Researcher: The target is a Cthe-2314-like HEPN domain-containing protein from Gammaproteobacteria.

Target sequence: MLANRQELNANYEQSLFSAFTNYQFVESLLRDYIVTAYAIIKIKVSFSNVMAFEYSKKDIETFGLDRLNSTFKKLCHNKALSAAIKEVSQIRNELAHEAFFQKFKDQLSEVSDEQLFEKTCKFLDCRSKLEPIITKLLRELSLIQAELKSLSG

Starting minibinder: MDIRTFHIIQIKQGDLTLVEAVLEHLVDQGDDKLLFELIDLTEKEHGPSPEFRQMLEDIIEQWEAAQ

Predicted structure:
């Protein structure tokens, strides 16, 4: 039994919101990881009488997901995680394209109920792919934060 | 969007493993106020589920061990 069009539109919008919210969370976790890693580097370099390391949160504030992940890859041992993030970053570009066309409702009003349902399923699948990435990022973040805490006394 | 809002969204829509990872992260951070707020939210959202109740017991044990 097909839902009415209003319900299909609401499910679509919710699935899009959920997918982009998970991408935003991934970006937030990556920023926290990078800043924590930089803090550790600064401490370890401060034992040198020759070198210094300085950083600011502003250094990465404007980075998009691809650049955040590229930076993360240089800092984290978990190369499988950075590879997984790269894969979903490519899907994000497709989602951004879909969200852009949603702003032009005239174009989407010509989309069949079946096509709208298929787009909703795509966004729900994307959300599901992001969940294990978020889980792993939270675990990596806990590990690097524990290392920083041990170094800071 | 702030980190507290992201965590709330994950509690409401995430699977058991993701919710557990959020709560474990908060135990590790030592953010007891937010941890117990989100434990209460998890009970509200998932309370009848035996799997979620066992997970919450495990989280509380982890928190007690970290004291």
């Amino acid at each position: 039994m097909l839902a009415n069009r209003q319900e299909l539109n609401a499910n679509y919008e919710q699935s899009l919101f959920s997918a982009f919210t998970n991408y935003q969370f991934v970006e937030s976790l990556l920023r926290d990881y990078i800043v924590t890693a930089y803090a550790i580097i600064k401490i370890k370099v401060s034992f040198s009488n020759v070198m210094a390391f300085e950083y600011s949160k502003k250094d990465i504030e404007t980075f998009g997901l691809d650049r955040l992940n590229s930076t993360f890859k240089k800092l984290c041992h978990n190369k499988a995680l950075s590879a997984a993030i790269k894969e979903v970053s490519q899907i994000r570009n497709e989602l951004a394209h879909e969200a852009f066309f949603q702003k032009f409702k005239d174009q989407l009003s010509e989309v069949s109920d079946e096509q709208l349902f298929e787009k909703t399923c795509k966004f729900l699948d994307c959300r599901s792919k992001l969940e294990p990435i978020i889980t792993k990022l939270l675990r990596e973040l806990s590990l690097i934060q524990a290392e920083l805490k041990s170094l800071s006394g | 969007m702030d980190i507290r809002t992201f965590h709330i969204i994950q509690i409401k829509q995430g699977d058991l493993t993701l919710v557990e990872a959020v709560l474990e992260h908060l135990v590790d951070q030592g953010d007891d106020k937010l941890l117990f707020e989100l434990i209460d939210l998890t009970e509200k959202e998932h309370g009848p589920s035996p799997e979620f109740r066992q997970m919450l017991e495990d989280i509380i044990e982890q928190w007690e061990a970290a004291q």

Modeller: All structures and binding effects here are computed predictions, not measurements.

Researcher: Does D15Y+Q29K leave the binder's affinity intact?

Modeller: No, predicted affinity drops sharply. The binder's loop residue D15 starts near the like-charged target E131, while Q29, in binder helix 2, grazes target Q145. The variant has no reliable bound pose, so neither swap can be singled out.

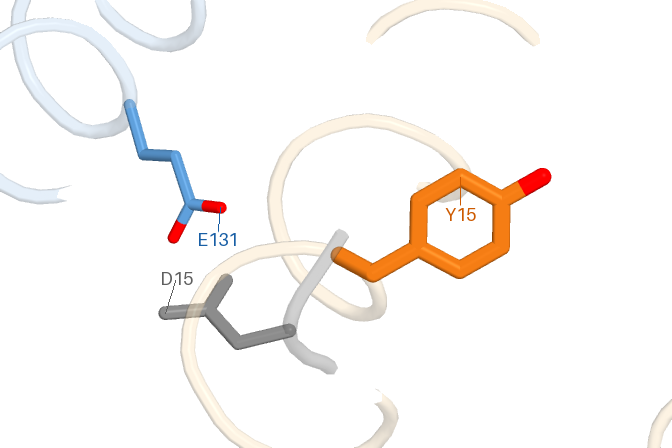
D15Y overlaid on the earlier pose near target E131, with the old side chain gray, the new orange and target residues blue. Dashes in these pictures mark polar contacts in a single prediction; some don't hold up in repeat predictions, and the text doesn't count them.

Researcher: Does the A21G variant bind less or more avidly than the starting design?

Modeller: Less avidly, by prediction. A21 in binder helix 2 rests against target T135, whereas glycine only brushes target L138. Binder H25 gains a hydrogen bond to that leucine's backbone, but lost methyl packing and a more flexible helix probably outweigh it.

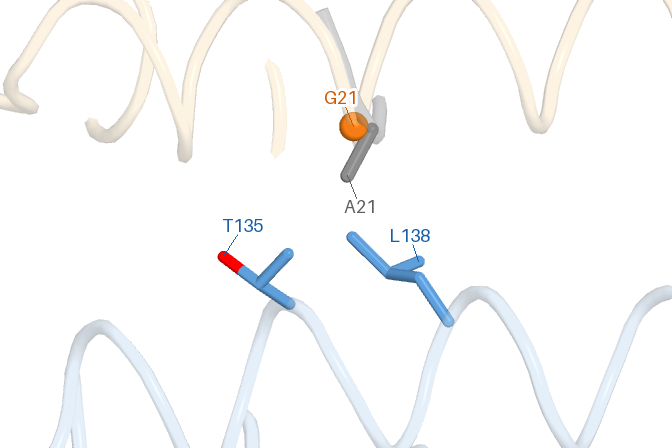
A21G beside target T135 and L138.

Researcher: Does M1G+L18M strengthen or weaken the complex?

Modeller: It weakens the modelled complex greatly. Binder M1 originally skims target T21 and Q24, and L18 in helix 2 packs against target E131 and I134. No dependable pose remains. Losing leucine's branched shape may matter, but the swaps come together.

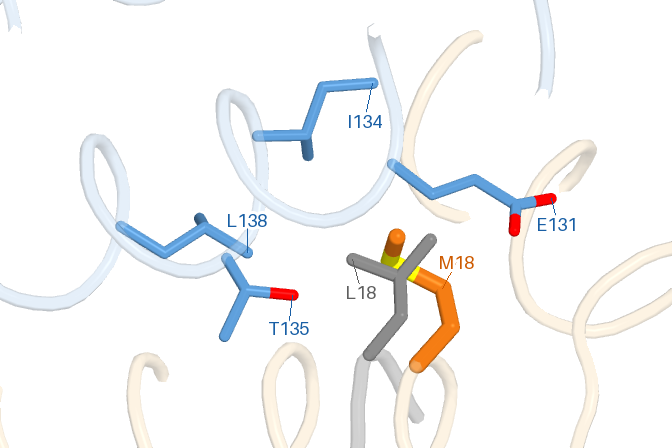
L18M with target E131, I134, T135 and L138.

Researcher: Could Q13E+E24Q weaken the interaction?

Modeller: Unlikely; it is predicted to strengthen it, making this the best design so far. In binder helix 1, E13 keeps glutamine's hydrogen bond to target S18, adds one to target Q14 and forms a salt bridge with target R127. Binder position 24 merely loses a glancing contact with target R139. The new charge pair is a plausible cause, though neither swap is isolated.

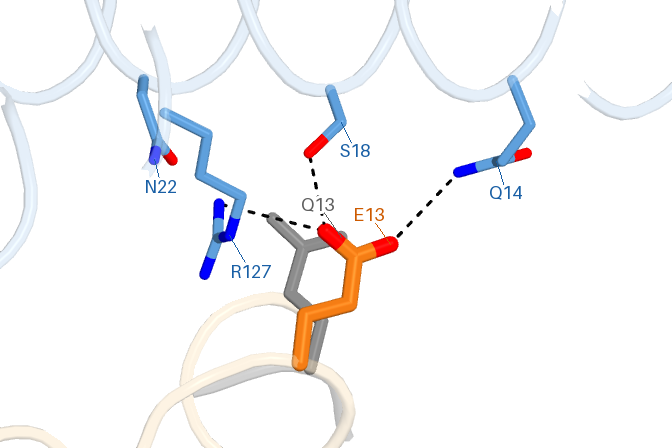
Q13E among target Q14, S18, N22 and R127.

Researcher: Does adding Q29M leave affinity intact?

Modeller: No, computed affinity drops. Both side chains only graze target Q145, so the contacts don't explain the loss.

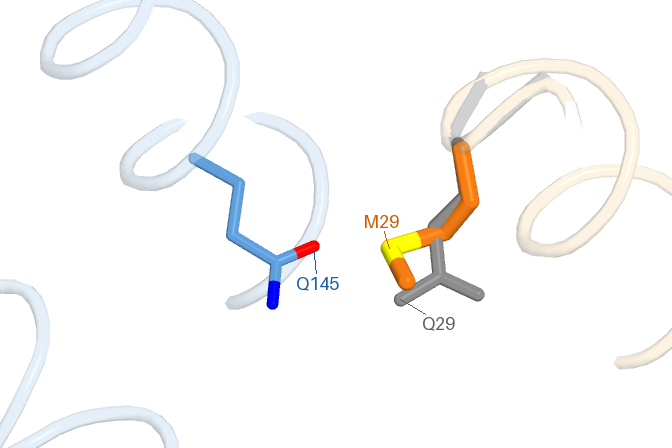
Q29M near target Q145.

Researcher: Does F6M bind less or more avidly than the best design so far?

Modeller: Much less avidly, in the prediction. F6 in binder helix 1 nestles against target T21, Q24, F25 and S28, and methionine yields no reliable pose. A flexible chain probably cannot replace the ring's broad, rigid surface.

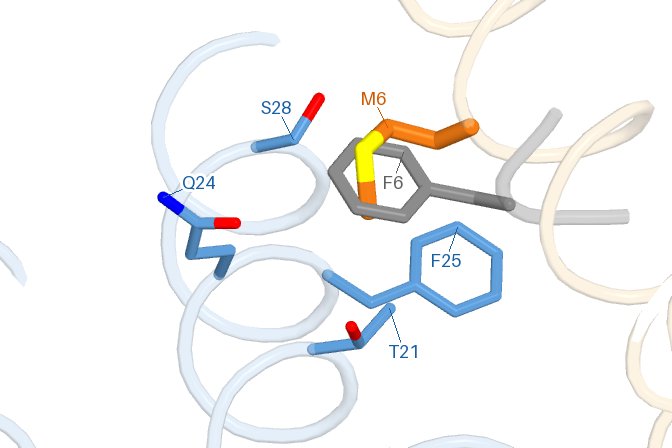
F6M with target T21, Q24, F25 and S28.

Researcher: Does E13R strengthen or weaken the complex?

Modeller: It is predicted to weaken it severely. Arginine hydrogen-bonds to target N22 but gives up the bonds to target Q14 and S18 and the salt bridge to R127. That suggests this spot prefers a negative charge opposite the target's arginine.

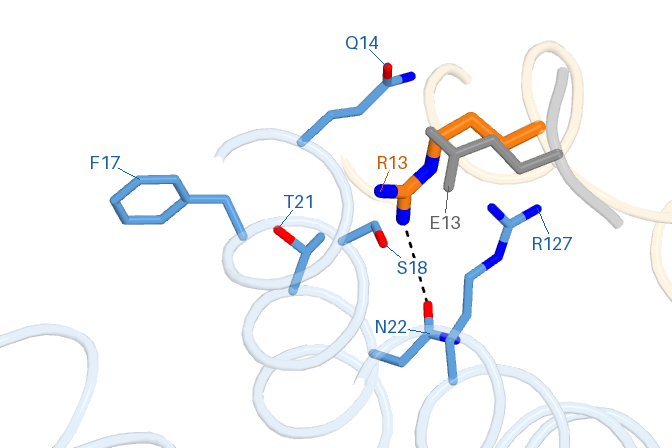
E13R among target Q14, F17, S18, T21, N22 and R127.

Researcher: Could F6W+H7K weaken the interaction?

Modeller: Yes, a large loss is expected. Binder F6 and H7 both lean on target F25, and the variant has no trustworthy pose. Tryptophan may be too bulky, or lysine's charge unwelcome; the pair leaves that open.

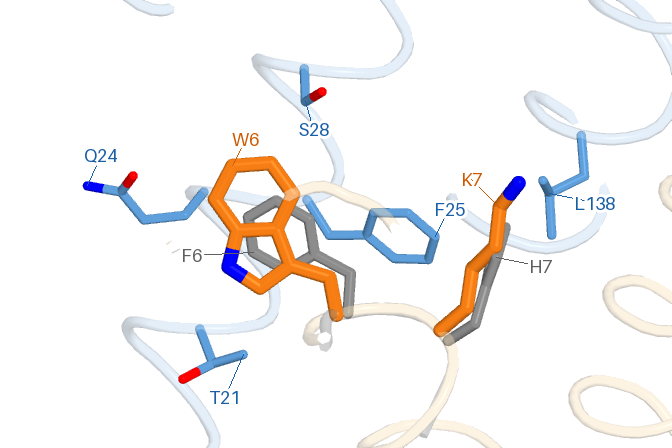
F6W+H7K with target T21, Q24, F25, S28 and L138.

Researcher: Does H7L+Q10F leave affinity intact?

Modeller: No, predicted affinity falls. In binder helix 1, H7 and Q10 lie against target F25, and Q10 hydrogen-bonds to target N22. Afterwards the pose shifts, and neither new residue holds a steady contact. Hydrophobic side chains near an aromatic ring do not guarantee packing.

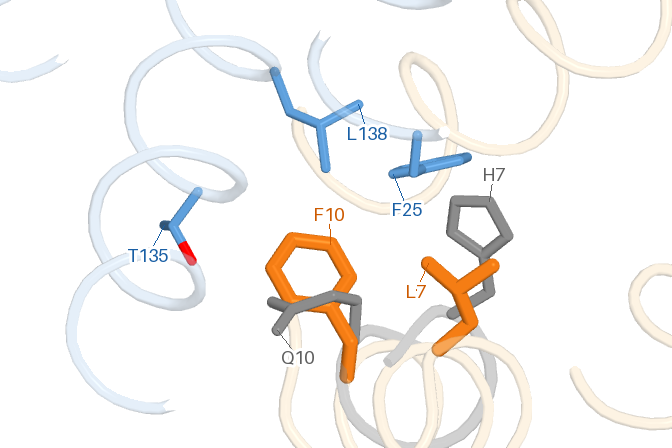
H7L+Q10F with target F25, T135 and L138, the old binder overlaid on the new pose.

Researcher: Does D15N bind less or more avidly than the best design so far?

Modeller: Far more avidly, by prediction, so it is carried forward with Q13E+E24Q. Asparagine keeps roughly aspartate's shape without the charge and only brushes target E131, so the gain probably comes from relieved repulsion. Elsewhere, binder M1 gains a backbone hydrogen bond to target S28, and binder F6 trades target Q24 for N22 and I134. Binder H7 loses its packing against target F25, and binder Q10 its bond to target N22.

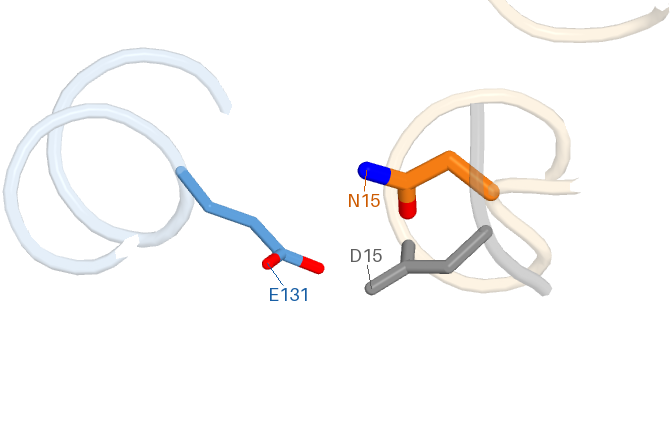
D15N near target E131, the old binder overlaid on the new pose.

Researcher: Does L18F+A21I strengthen or weaken that complex?

Modeller: It greatly weakens it in the model. Binder F18 reaches target N22 and R127 as well as E131 and I134, but binder I21 only skims target T135 and its neighbours. Binder E13 loses its salt bridge, and binder F6 and I9 lose their packing against target I134 and F17, respectively. The added bulk may disturb the fit, despite a new hydrogen bond from binder Q29 to target S142.

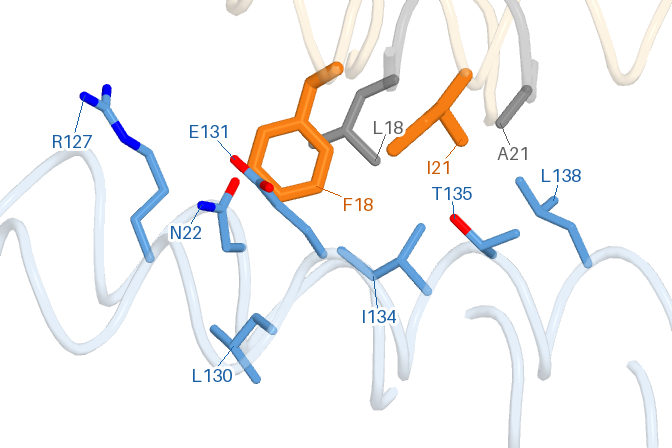
L18F+A21I among target N22, R127, L130, E131, I134, T135 and L138.

Researcher: Could A21V alone weaken the interaction?

Modeller: Yes, the predicted loss is large. Valine still sits against target T135, and binder N15 gains a hydrogen bond to target E131. However, binder T17 loses its hold on that glutamate, and binder D28 its bond to target S142. Valine's branching may nudge helix 2 out of place, and it suits a helix less than alanine does.

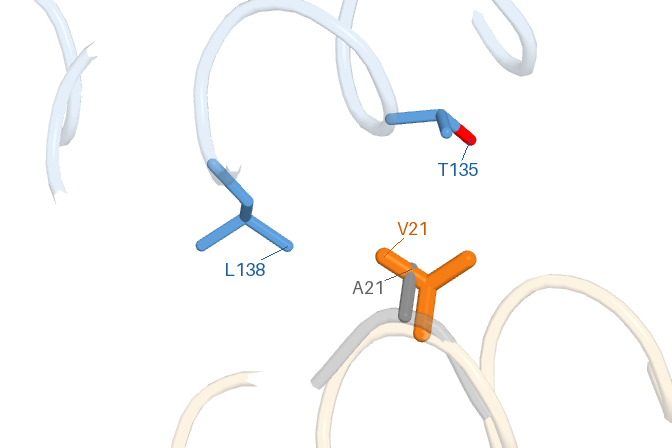
A21V beside target T135 and L138.

Researcher: Does I3E+E13I leave affinity intact?

Modeller: No, computed affinity plunges. Binder position 3 stops packing against target F25, and position 13 loses target S18 and R127. The pose shifts, bringing binder T5 and I8 onto target F25. Both swaps look mismatched: a charge facing an aromatic ring, and a hydrocarbon facing polar partners.

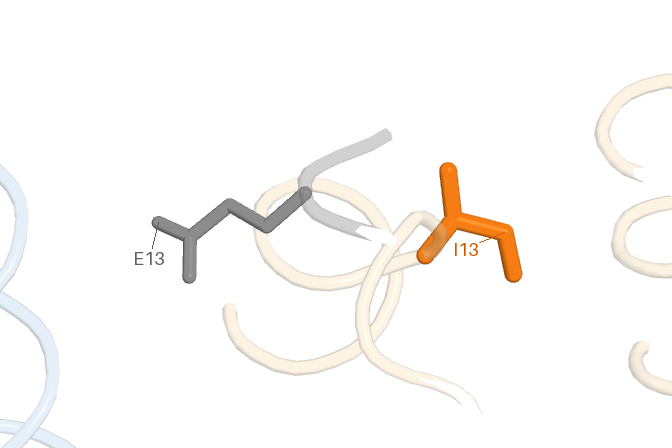
E13I, the old binder overlaid on the new pose, with no target residue close enough to draw.

Researcher: Does Q29N bind less or more avidly than the best design so far?

Modeller: About equally, by prediction, so Q29 stays. The shorter amide loses the hydrogen bond that glutamine now makes to target Q145, only grazing it and target K149. Binder N15 gains a bond to target E131 while binder T17 and D28 lose their hydrogen bonds. Similar changes accompany A21V, so they probably don't explain that variant's loss by themselves.

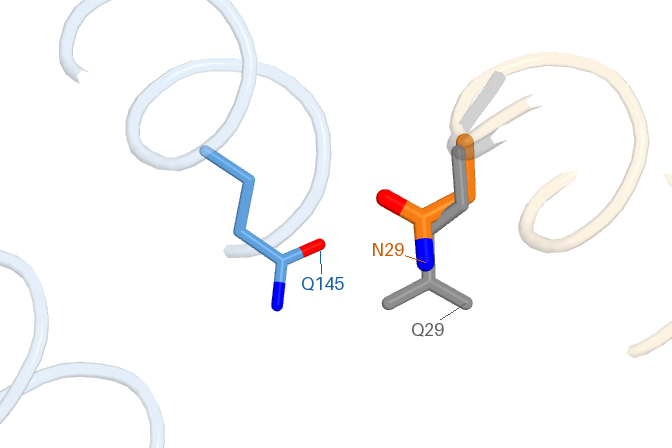
Q29N near target Q145.

Researcher: Does V22A strengthen or weaken the complex?

Modeller: It is expected to weaken it greatly. Either residue in binder helix 2 makes only slight contact with target L138, so the contacts don't explain it. Valine may support the binder's own fold.

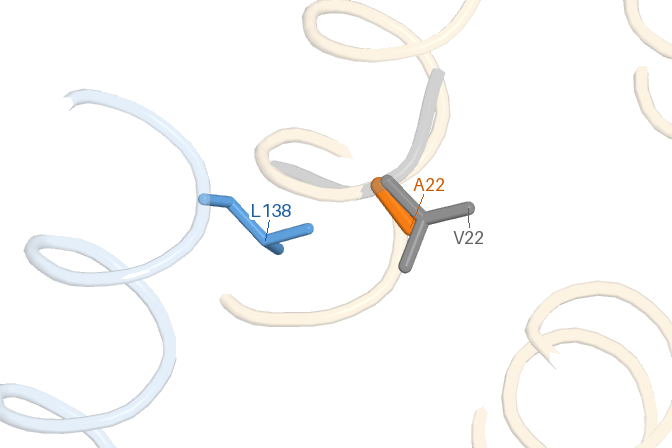
V22A near target L138.

Researcher: Could F6L weaken the interaction?

Modeller: Yes, it is predicted to. The ring spans target T21, N22, F25 and I134, whereas leucine covers only Q24 and F25. Binder H7 and Q10 regain contacts, but binder E13 loses its salt bridge, and binder M1 and T17 their hydrogen bonds. Leucine seems too small to bridge the two target helices.

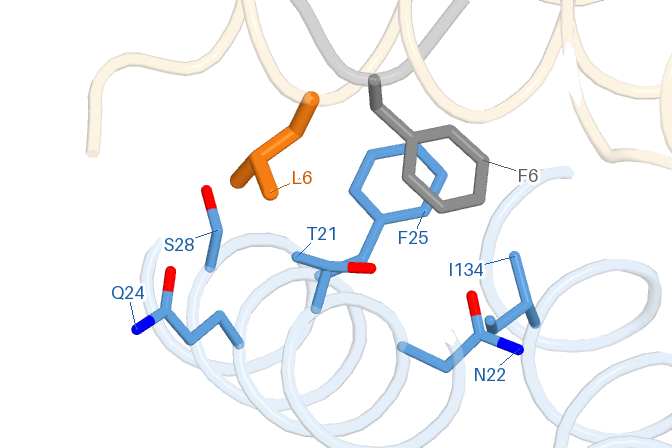
F6L with target T21, N22, Q24, F25, S28 and I134.

Researcher: Does D2E+L18F leave affinity intact?

Modeller: No, modelled affinity drops steeply. Binder loop position 2 loses a faint contact with target F25, while F18, like leucine, lies against target E131 and I134. Binder F6 stops packing against target N22, binder A21 against target T135, and binder D28 loses its bond to target S142. Both variants containing L18F fare poorly, suggesting crowding, though it never appears alone.

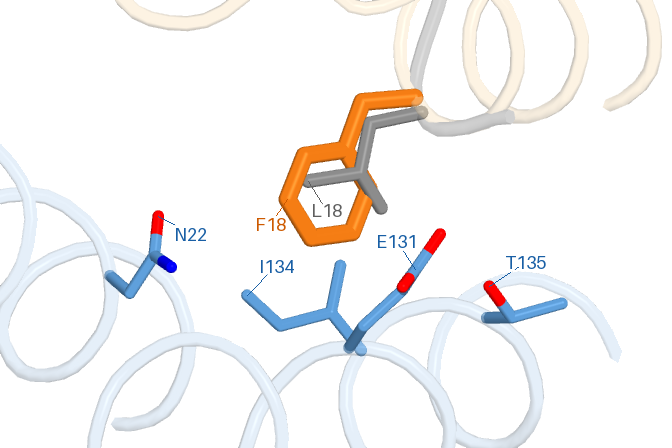
L18F with target N22, E131, I134 and T135.

Researcher: Which design is best overall?

Modeller: The one carrying Q13E+D15N+E24Q. It has a confidently modelled interface and is predicted to bind far better than the start.

Final sequence: MDIRTFHIIQIKEGNLTLVEAVLQHLVDQGDDKLLFELIDLTEKEHGPSPEFRQMLEDIIEQWEAAQ

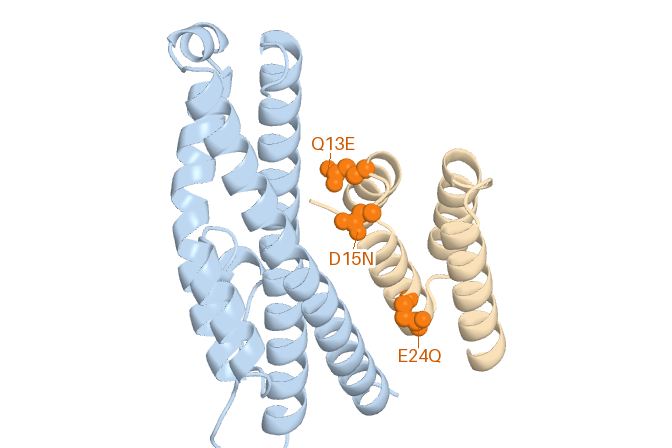
The whole complex, target pale blue and binder pale orange, with side chains that differ from the start as orange spheres.

Researcher: What does this target want from a binder?

Modeller: The predictions favor closely fitted hydrophobic packing with matched charges beside it. On binder helix 1, that means phenylalanine at 6 spanning target F25 and I134, flanked by I3 against target F25 and I9 against target F17 and T21. They favor glutamate at binder position 13, facing target R127 and S18, and neutral asparagine at 15, near target E131.

On binder helix 2, they favor keeping leucine at 18 against target E131 and I134, alanine at 21 against target T135, and valine at 22. An amide suits position 29, near target Q145. Binder T17 hydrogen-bonds to target E131, and binder H25 and D28 to target S142, though no swap tests those three.

The predictions argue against a positive charge at binder position 13, a negative one at 15, replacing the ring at 6, shrinking 22, making 21 smaller or larger and, less certainly, adding bulk at 18.